Tuning a minibinder against a TlpA family disulfide reductase

The target is a TlpA family protein disulfide reductase from Aquimarina.

Target sequence: MKIKFLPYVLFLVTFLSNAQTNNTALKVGDEFPYFELETIDGHTVTSDDIRGKLVFFNLWFIHCKPCIDELPELNTLKDHYEDDVIFISATFENESDVKQFLLHTKFNFEYIATDAGPFLKNQIGNISYPKNFIIDYDGTIKAIKGGLPVKTVTTLDNKIVKKKSDYTYFARYLDDLINY

Starting binder, the first template: QGFYIPVLVDGKVYYSIYVEDPDNPEEIREVIEELKKEYEKTDNPDVKAALLAFIQELEQLLQ

The predicted pose of the binder on its target:
Amino acid sequence: MKIKFLPYVLFLVTFLSNAQTNNTALKVGDEFPYFELETIDGHTVTSDDIRGKLVFFNLWFIHCKPCIDELPELNTLKDHYEDDVIFISATFENESDVKQFLLHTKFNFEYIATDAGPFLKNQIGNISYPKNFIIDYDGTIKAIKGGLPVKTVTTLDNKIVKKKSDYTYFARYLDDLINY
Amino acid sequence: QGFYIPVLVDGKVYYSIYVEDPDNPEEIREVIEELKKEYEKTDNPDVKAALLAFIQELEQLLQ
Repeated sequence: MKIKFLPYVLFLVTFLSNAQTNNTALKVGDEFPYFELETIDGHTVTSDDIRGKLVFFNLWFIHCKPCIDELPELNTLKDHYEDDVIFISATFENESDVKQFLLHTKFNFEYIATDAGPFLKNQIGNISYPKNFIIDYDGTIKAIKGGLPVKTVTTLDNKIVKKKSDYTYFARYLDDLINY
Repeated sequence: QGFYIPVLVDGKVYYSIYVEDPDNPEEIREVIEELKKEYEKTDNPDVKAALLAFIQELEQLLQ
């Protein structure tokens, strides 16, 4: 039998898989990490469920004011793209707190995952919030964006005001990936 | 718009800090100094690693 190399291959594959998922900040071009998450509607959403699909993946928490302030525009984005893009959010907040919060706040994403602390620690790492990932059909990260940017504009009466960008800020990245 | 930096322990917020204006270098420097103070206060290696990662991220904003 000519299978003298199997022990080394099995050892290396197992060891490399664990090392790659625990060590580095995510960047554009990386594979989005494996997940298996419980959602507020009683489902489990996994990496396998989204295979071959375009994904918008949002990270938030209840006391994150800029996370909450962007939700109206994320809801609009989801309404425009729901036929082409899977919309997932995840938070470390527990299910009951999220359900209570959403009684008073609209968040229309298809999957709203809760209790995601282990995923956030072990697979995502240390990040600032909000954070939005745009994930291509092959599971590759194509964009990593914080919250909607605020632009300074001069009004017709020469006042200087800050204007928050709208959902089209994200839409342009989705449009670039939706070839059909 | 601003962003939050939460340091998590066991899926719960251990420490957090808000950055109101990421384009303001004086605020970024002040936040970095606060993270360094928290770094010195803790003996938890996971918290130290998180604070270091955030300090490095904020230092890149100053470039």

All structures and effects here are computed, not measured, with each outcome drawn from a comparison of predicted interfaces.

1. Problem: Binder I5 only grazes target S128, A49 grazes target N126, and S16 has no steady contact. What do I5F, S16V and A49E do together? Solution: Predicted affinity increases greatly, and this mutant becomes the template. In a shifted pose, F5 packs against target I127 and S128, V16 meets target L6 and F61, and E49 forms a salt bridge with target K121. Binder P6 also reaches target F92, and binder L8 and D46 settle against that lysine. Added nonpolar contact and charge pairing probably contribute, but no swap can be credited alone.

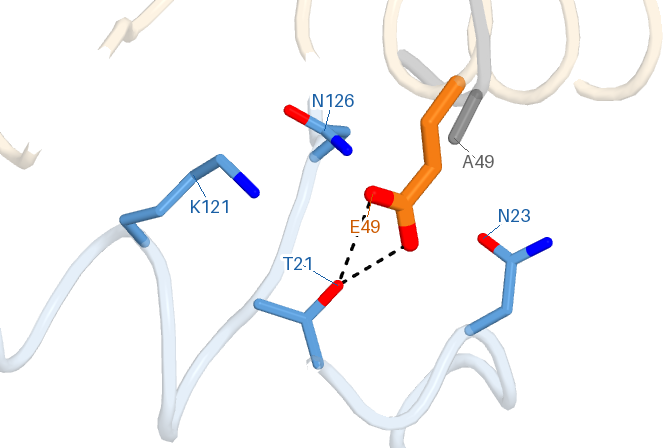
A49E beside target T21, K121 and N126, with the old side chain gray, the new one orange and target residues blue. Only one of the repeated predictions is pictured each time, with dashes for its possible hydrogen bonds; the text goes by what most predictions agree on, which may be fewer bonds.

2. Problem: In a binder loop, D10 has no steady contact and G11 brushes target F92, G117 and P118, while E30 in the first helix brushes target M1. How do D10E, G11K and E30A fare? Solution: They are predicted to impair binding. K11 rests on target P118, E10 grazes target K121, and A30 has no partner. Binder E49 loses its salt bridge, which may be part of the cost.

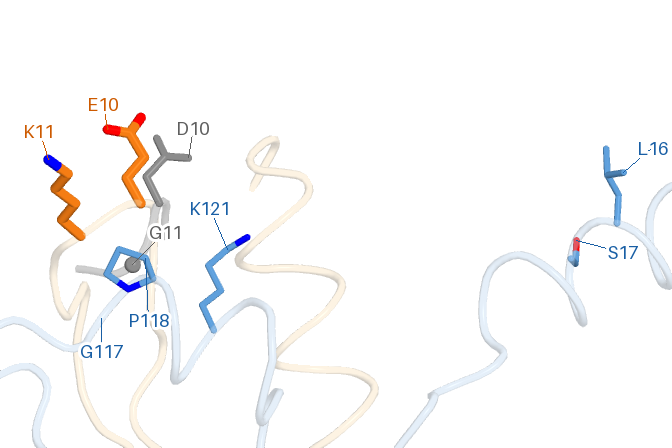
G11K and D10E near target G117, P118 and K121.

3. Problem: V13, in the binder's second strand, lies against target F92. What happens with V13P? Solution: The result is a predicted gain, and P13 joins the template. Proline touches the same residue, so the contacts do not explain the difference. Its ring may fit the aromatic face well or stiffen the local backbone.

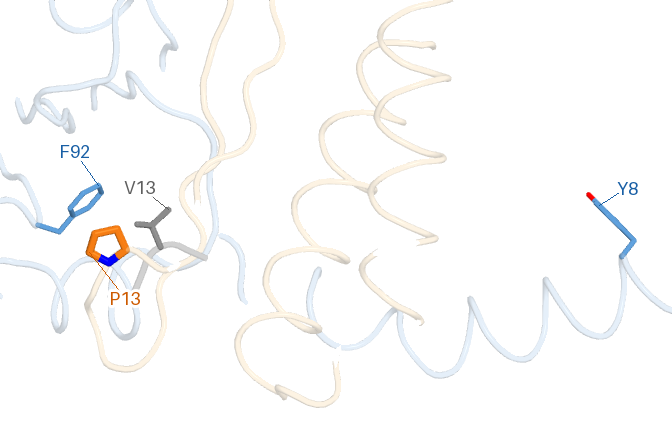
V13P with target Y8 and F92.

4. Problem: F3, in the binder's first strand, rests on target S128. Does F3M change anything? Solution: Predicted affinity stays about level, and the template is kept. M3 holds the same contact, although the pose moves, separating binder Q1 from target P66 and binder F5 from target I127. An aromatic ring seems unnecessary at position 3.

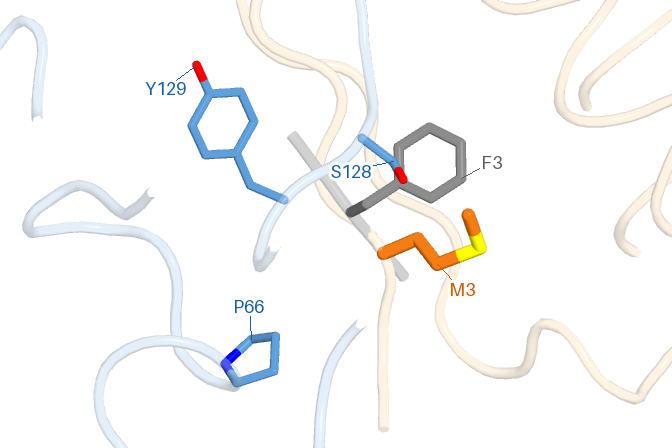
F3M with target P66, S128 and Y129.

5. Problem: F54, in the binder's second helix, packs against target N126 and I127. What does F54H do? Solution: This swap is expected to hurt. Histidine keeps both neighbors, but the binder shifts, F5 leaves target I127, and E49 loses its salt bridge. A smaller, more polar ring is probably a poorer partner for the target's isoleucine.

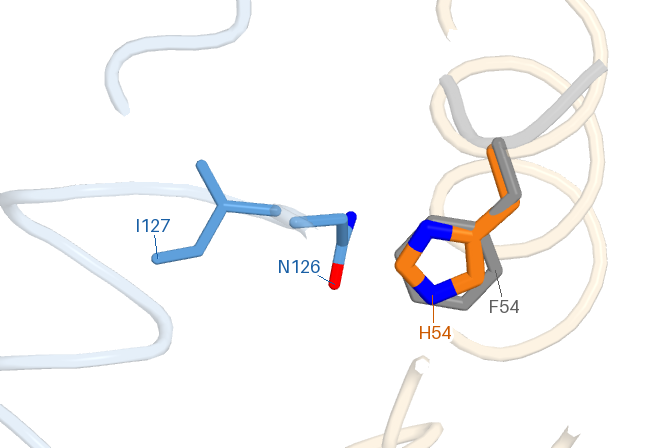
F54H beside target N126 and I127.

6. Problem: L8, in the binder's first strand, sits against target F92, L120 and K121. Binder G11 skims the target around P118, and I55 has no steady contact. What follows from L8Y, G11A and I55A? Solution: Predicted affinity decreases. In an altered pose, the new tyrosine keeps target F92 and K121 and hydrogen bonds to target Y129, but gives up L120. A11 meets target P118, while A55 makes no contact. Tyrosine may fit less well than leucine, though the other swaps could share the blame.

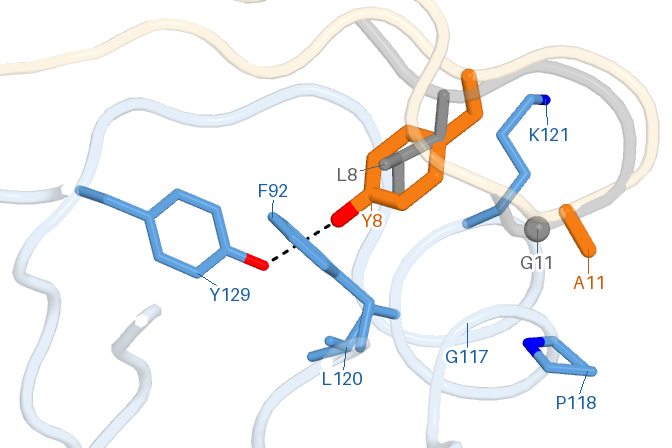
L8Y and G11A among target F92, P118, L120, K121 and Y129.

7. Problem: In the binder's second helix, A50 touches target N126 and I55 has no regular partner. How do the larger side chains of A50V and I55F behave? Solution: They are predicted to diminish binding sharply. V50 stays on target N126 and F55 reaches target L6, but the pose changes, parting binder D46 from target K121 and binder F54 from target N126. The extra bulk may unseat the helix.

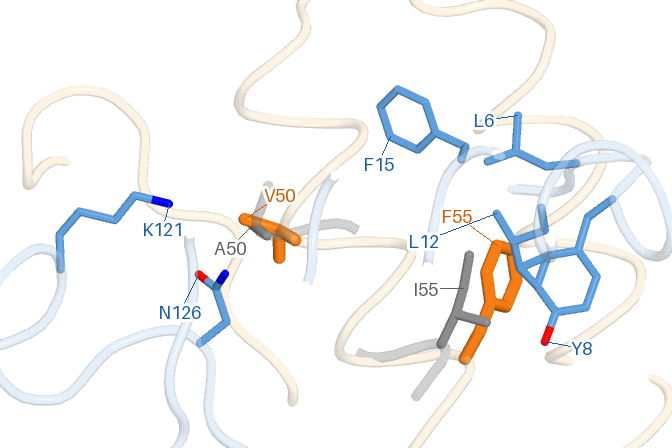
A50V and I55F with target L6, K121 and N126.

8. Problem: Binder F3 touches target S128, P13 touches target F92, and D46 in the second helix forms a salt bridge with target K121. What about F3L, P13I and D46Q? Solution: Predicted binding is essentially unchanged, so the template stands. L3 and I13 keep those partners, I13 adds target Y8, and Q46 lies against the lysine without pairing charges. A few contacts elsewhere disappear, including binder L8 with target L120. The salt bridge may be dispensable, unless another swap offsets its loss.

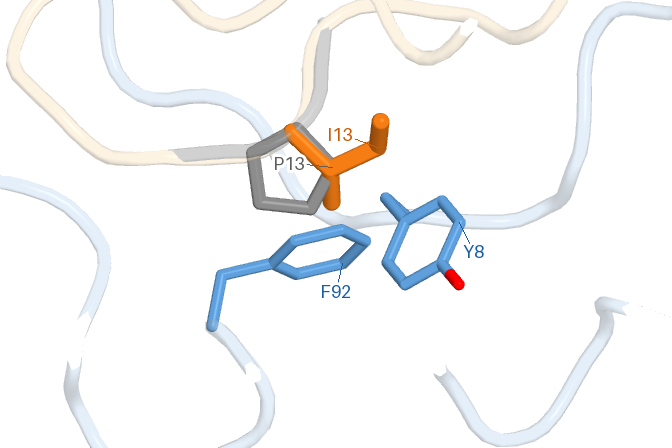
P13I with target Y8 and F92.

9. Problem: Binder L8 contacts target F92, L120 and K121, I55 has no steady contact, and E57 in the second helix makes two hydrogen bonds with target S128, one to its backbone. What do L8H, I55V and E57S bring? Solution: A large predicted loss follows. H8 merely grazes target F92 and Y129, S57 grazes target N126, and V55 remains uninvolved. As the binder moves, D46 also lets go of target K121. Losing nonpolar packing and hydrogen bonds together is the likely cause.

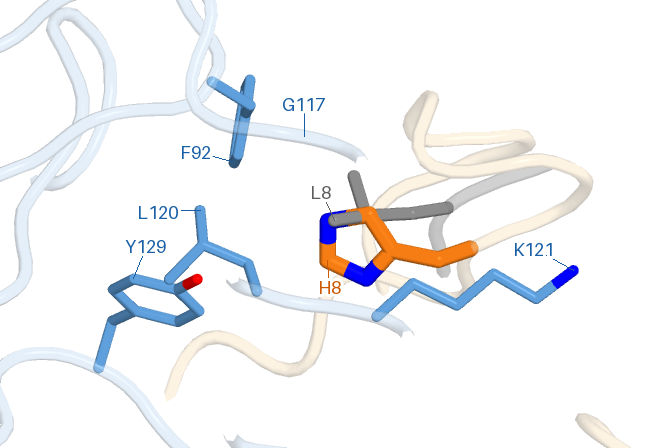
L8H among target F92, L120, K121 and Y129.

10. Problem: On the binder's two strands, F5 covers target I127 and S128, and V16 touches target F61. How do F5L and V16Y compare? Solution: The pair is predicted to be roughly neutral and is not carried forward. L5 keeps only target S128, while Y16 spans target F61 and H63. The pose shifts, and binder L8 slips off target L120 and K121. Gains and losses may cancel.

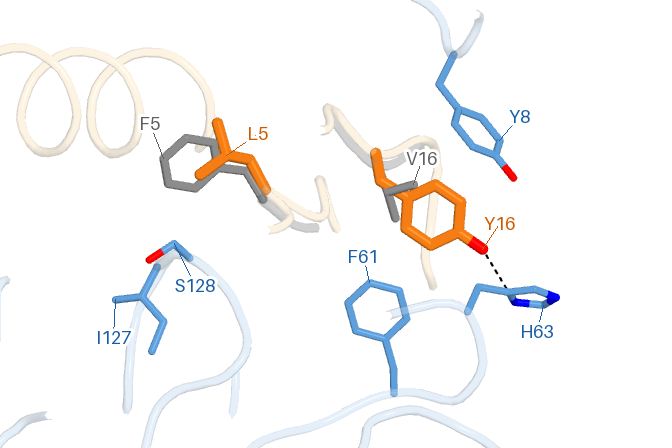
V16Y and F5L with target F61, H63, I127 and S128.

11. Problem: L52, in the binder's second helix, has no steady target contact. What is the effect of L52Y? Solution: Modelled binding hardly changes, and the template stays. Y52 only brushes target N23, probably too lightly to matter.

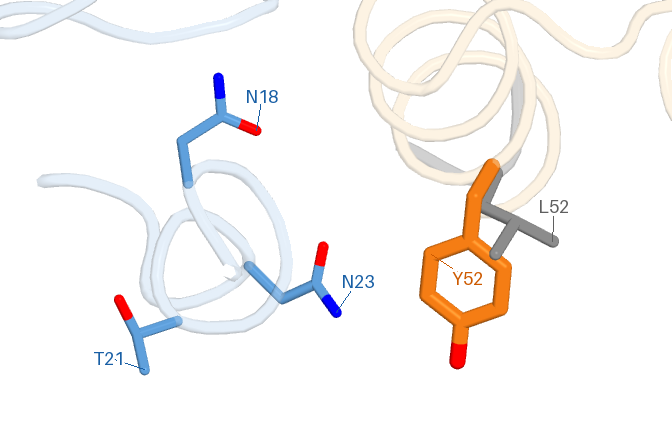
L52Y near target N18, T21 and N23.

12. Problem: Binder F3 rests on target S128, L8 on target F92, L120 and K121, and D46 pairs with that same lysine. What comes of F3Y, L8F and D46I? Solution: Predicted affinity decreases steeply. Y3 and F8 keep their partners, but I46 scarcely reaches target K121. Binder E49 loses its bridge too, and F5 and V16 leave target I127 and F61, respectively. Stripping both acidic partners from the lysine may be costly, as may fitting a larger ring at position 8.

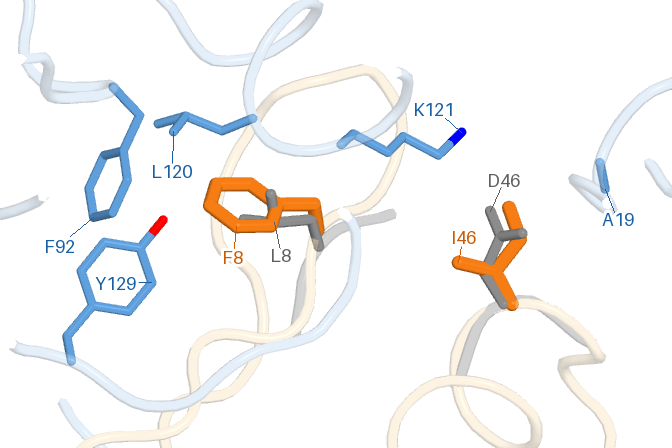
L8F and D46I with target F92, L120 and K121.

13. Problem: Binder F5 contacts target I127 and S128, A50 contacts target N126, and F54 spans target N126 and I127. How do F5Y, A50V and F54Y perform? Solution: The combination is predicted to impair binding. Neither tyrosine holds target I127, although the contacts with target S128 and N126 persist. Binder D46 no longer packs against target K121, and E49's bridge is gone. The added hydroxyls may suit this patch poorly, or valine may crowd the helix.

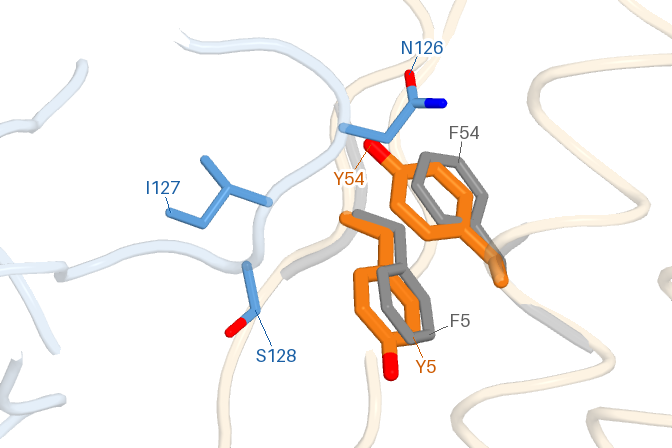
F54Y and F5Y beside target N126, I127 and S128.

14. Problem: Binder E49 touches target T21 and pairs with target K121, while F5 lies over target I127 and S128. What if F5Y comes with E49N? Solution: This mutant shows a predicted loss. Y5 retains only target S128, and N49 just skims target N23 and N126. Binder A50 leaves target N126, and E57 drops its bond to the target backbone. A shorter, neutral asparagine cannot form the salt bridge, but its effect cannot be separated from the tyrosine's.

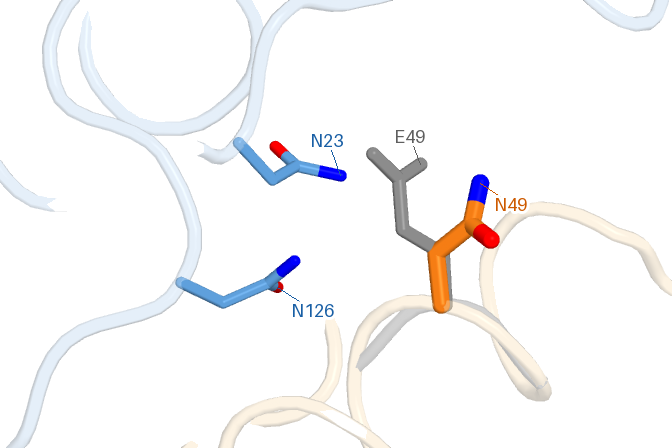
E49N near target N23 and N126.

15. Problem: Binder L8 reaches target F92, L120 and K121, whereas E59 in the second helix has no steady contact. What do L8V and E59W do? Solution: They are expected to hurt badly. V8 reaches only target F92, and W59 finds no partner. The pose shifts, loosening the hold of binder D46 and E49 on target K121. Valine is probably too short for this site, though an indirect effect of the tryptophan is possible.

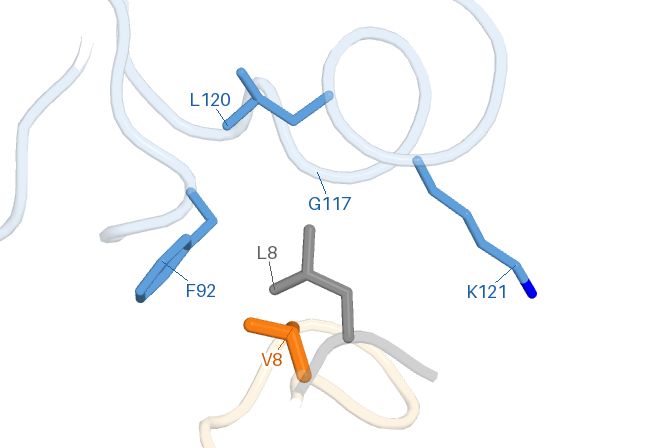
L8V with target F92, L120 and K121.

16. Problem: With binder L8 nestled against target F92, L120 and K121, what does L8D do alone? Solution: It is predicted to diminish binding severely. The binder can no longer be placed reliably, so no new contacts can be described. Despite the nearby lysine, a short, charged side chain seems ill suited to this largely nonpolar site.

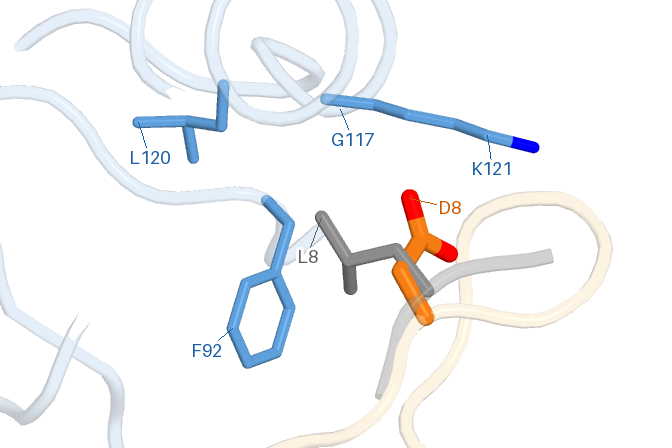
L8D with target F92, G117, L120 and K121.

17. Problem: G2, in the binder's opening loop, brushes target P66, and E57 hydrogen bonds to target S128. How do G2F and E57V turn out? Solution: Predicted affinity falls sharply, and the binder's position becomes uncertain. Valine's side chain cannot make glutamate's hydrogen bonds, while phenylalanine adds bulk and removes glycine's flexibility. Either could be responsible.

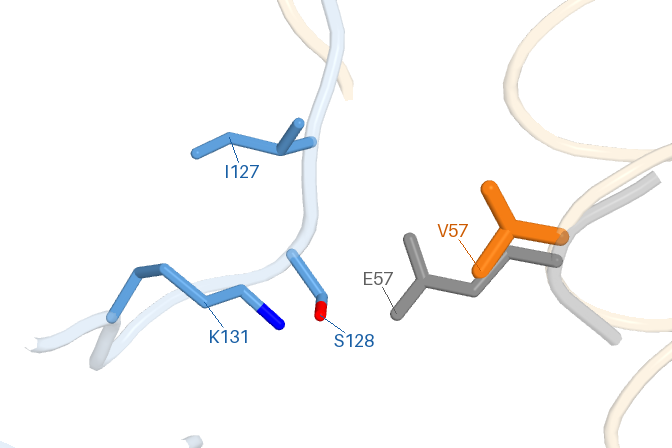
E57V, laid onto the template's pose, with target I127, S128 and K131.

18. Problem: Neither Y14 nor Y15, in the binder's second strand, has steady contact with the target. What happens with Y14V and Y15D? Solution: The pair is predicted to boost binding, and this mutant becomes the template. The new residues also stay off the target. Elsewhere, binder A53 gains target N126 and binder P6 loses target F61. These contacts do not clearly explain the gain, which might come from how the binder's own strands sit.

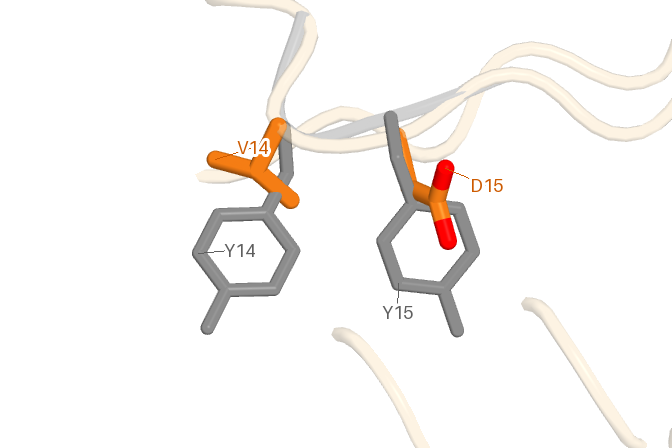
Y15D and Y14V, with no target residue close enough to be drawn.

Mutant 18 is the best design overall. It carries I5F, V13P, Y14V, Y15D, S16V and A49E, with a confidently modelled interface and a large predicted gain over the start.

Final sequence: QGFYFPVLVDGKPVDVIYVEDPDNPEEIREVIEELKKEYEKTDNPDVKEALLAFIQELEQLLQ

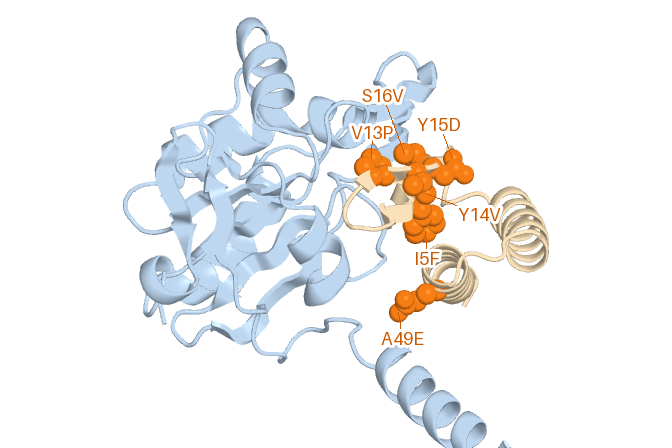
The final complex, with the target pale blue, the binder pale orange and side chains that differ from the start as orange spheres.

The predictions favor a binder whose first strand carries nonpolar and aromatic side chains. Binder Y4, never varied, pairs its backbone with target Y129 and packs against target F61, C64 and P66. Binder P6, L8 and P13 gather around target F92, with proline preferred over valine at 13, and V16 covers target F61. Leucine is the favored residue at 8: every mutant replacing it shows a predicted loss, although only aspartate is tested alone.

Along target N126 to S128, the predictions favor phenylalanine at binder position 54, a nonpolar residue such as phenylalanine at 5, and a small alanine at 50. They also favor glutamate at 57, which hydrogen bonds to target S128 and, in the final design, pairs with target K131. An acidic partner for target K121 looks useful, but neither bridge appears essential by itself: a mutant with D46Q is tolerated, and only D46 makes a steady bridge in the final design.

Binder positions 3 and 52 have some freedom, and positions off the interface, such as 14 and 15, can still matter. The predictions argue most directly against aspartate at 8 and histidine at 54. With less certainty, because the swaps come in groups, they also disfavor tyrosine at 5 or 54, valine at 50, and a short side chain at 57.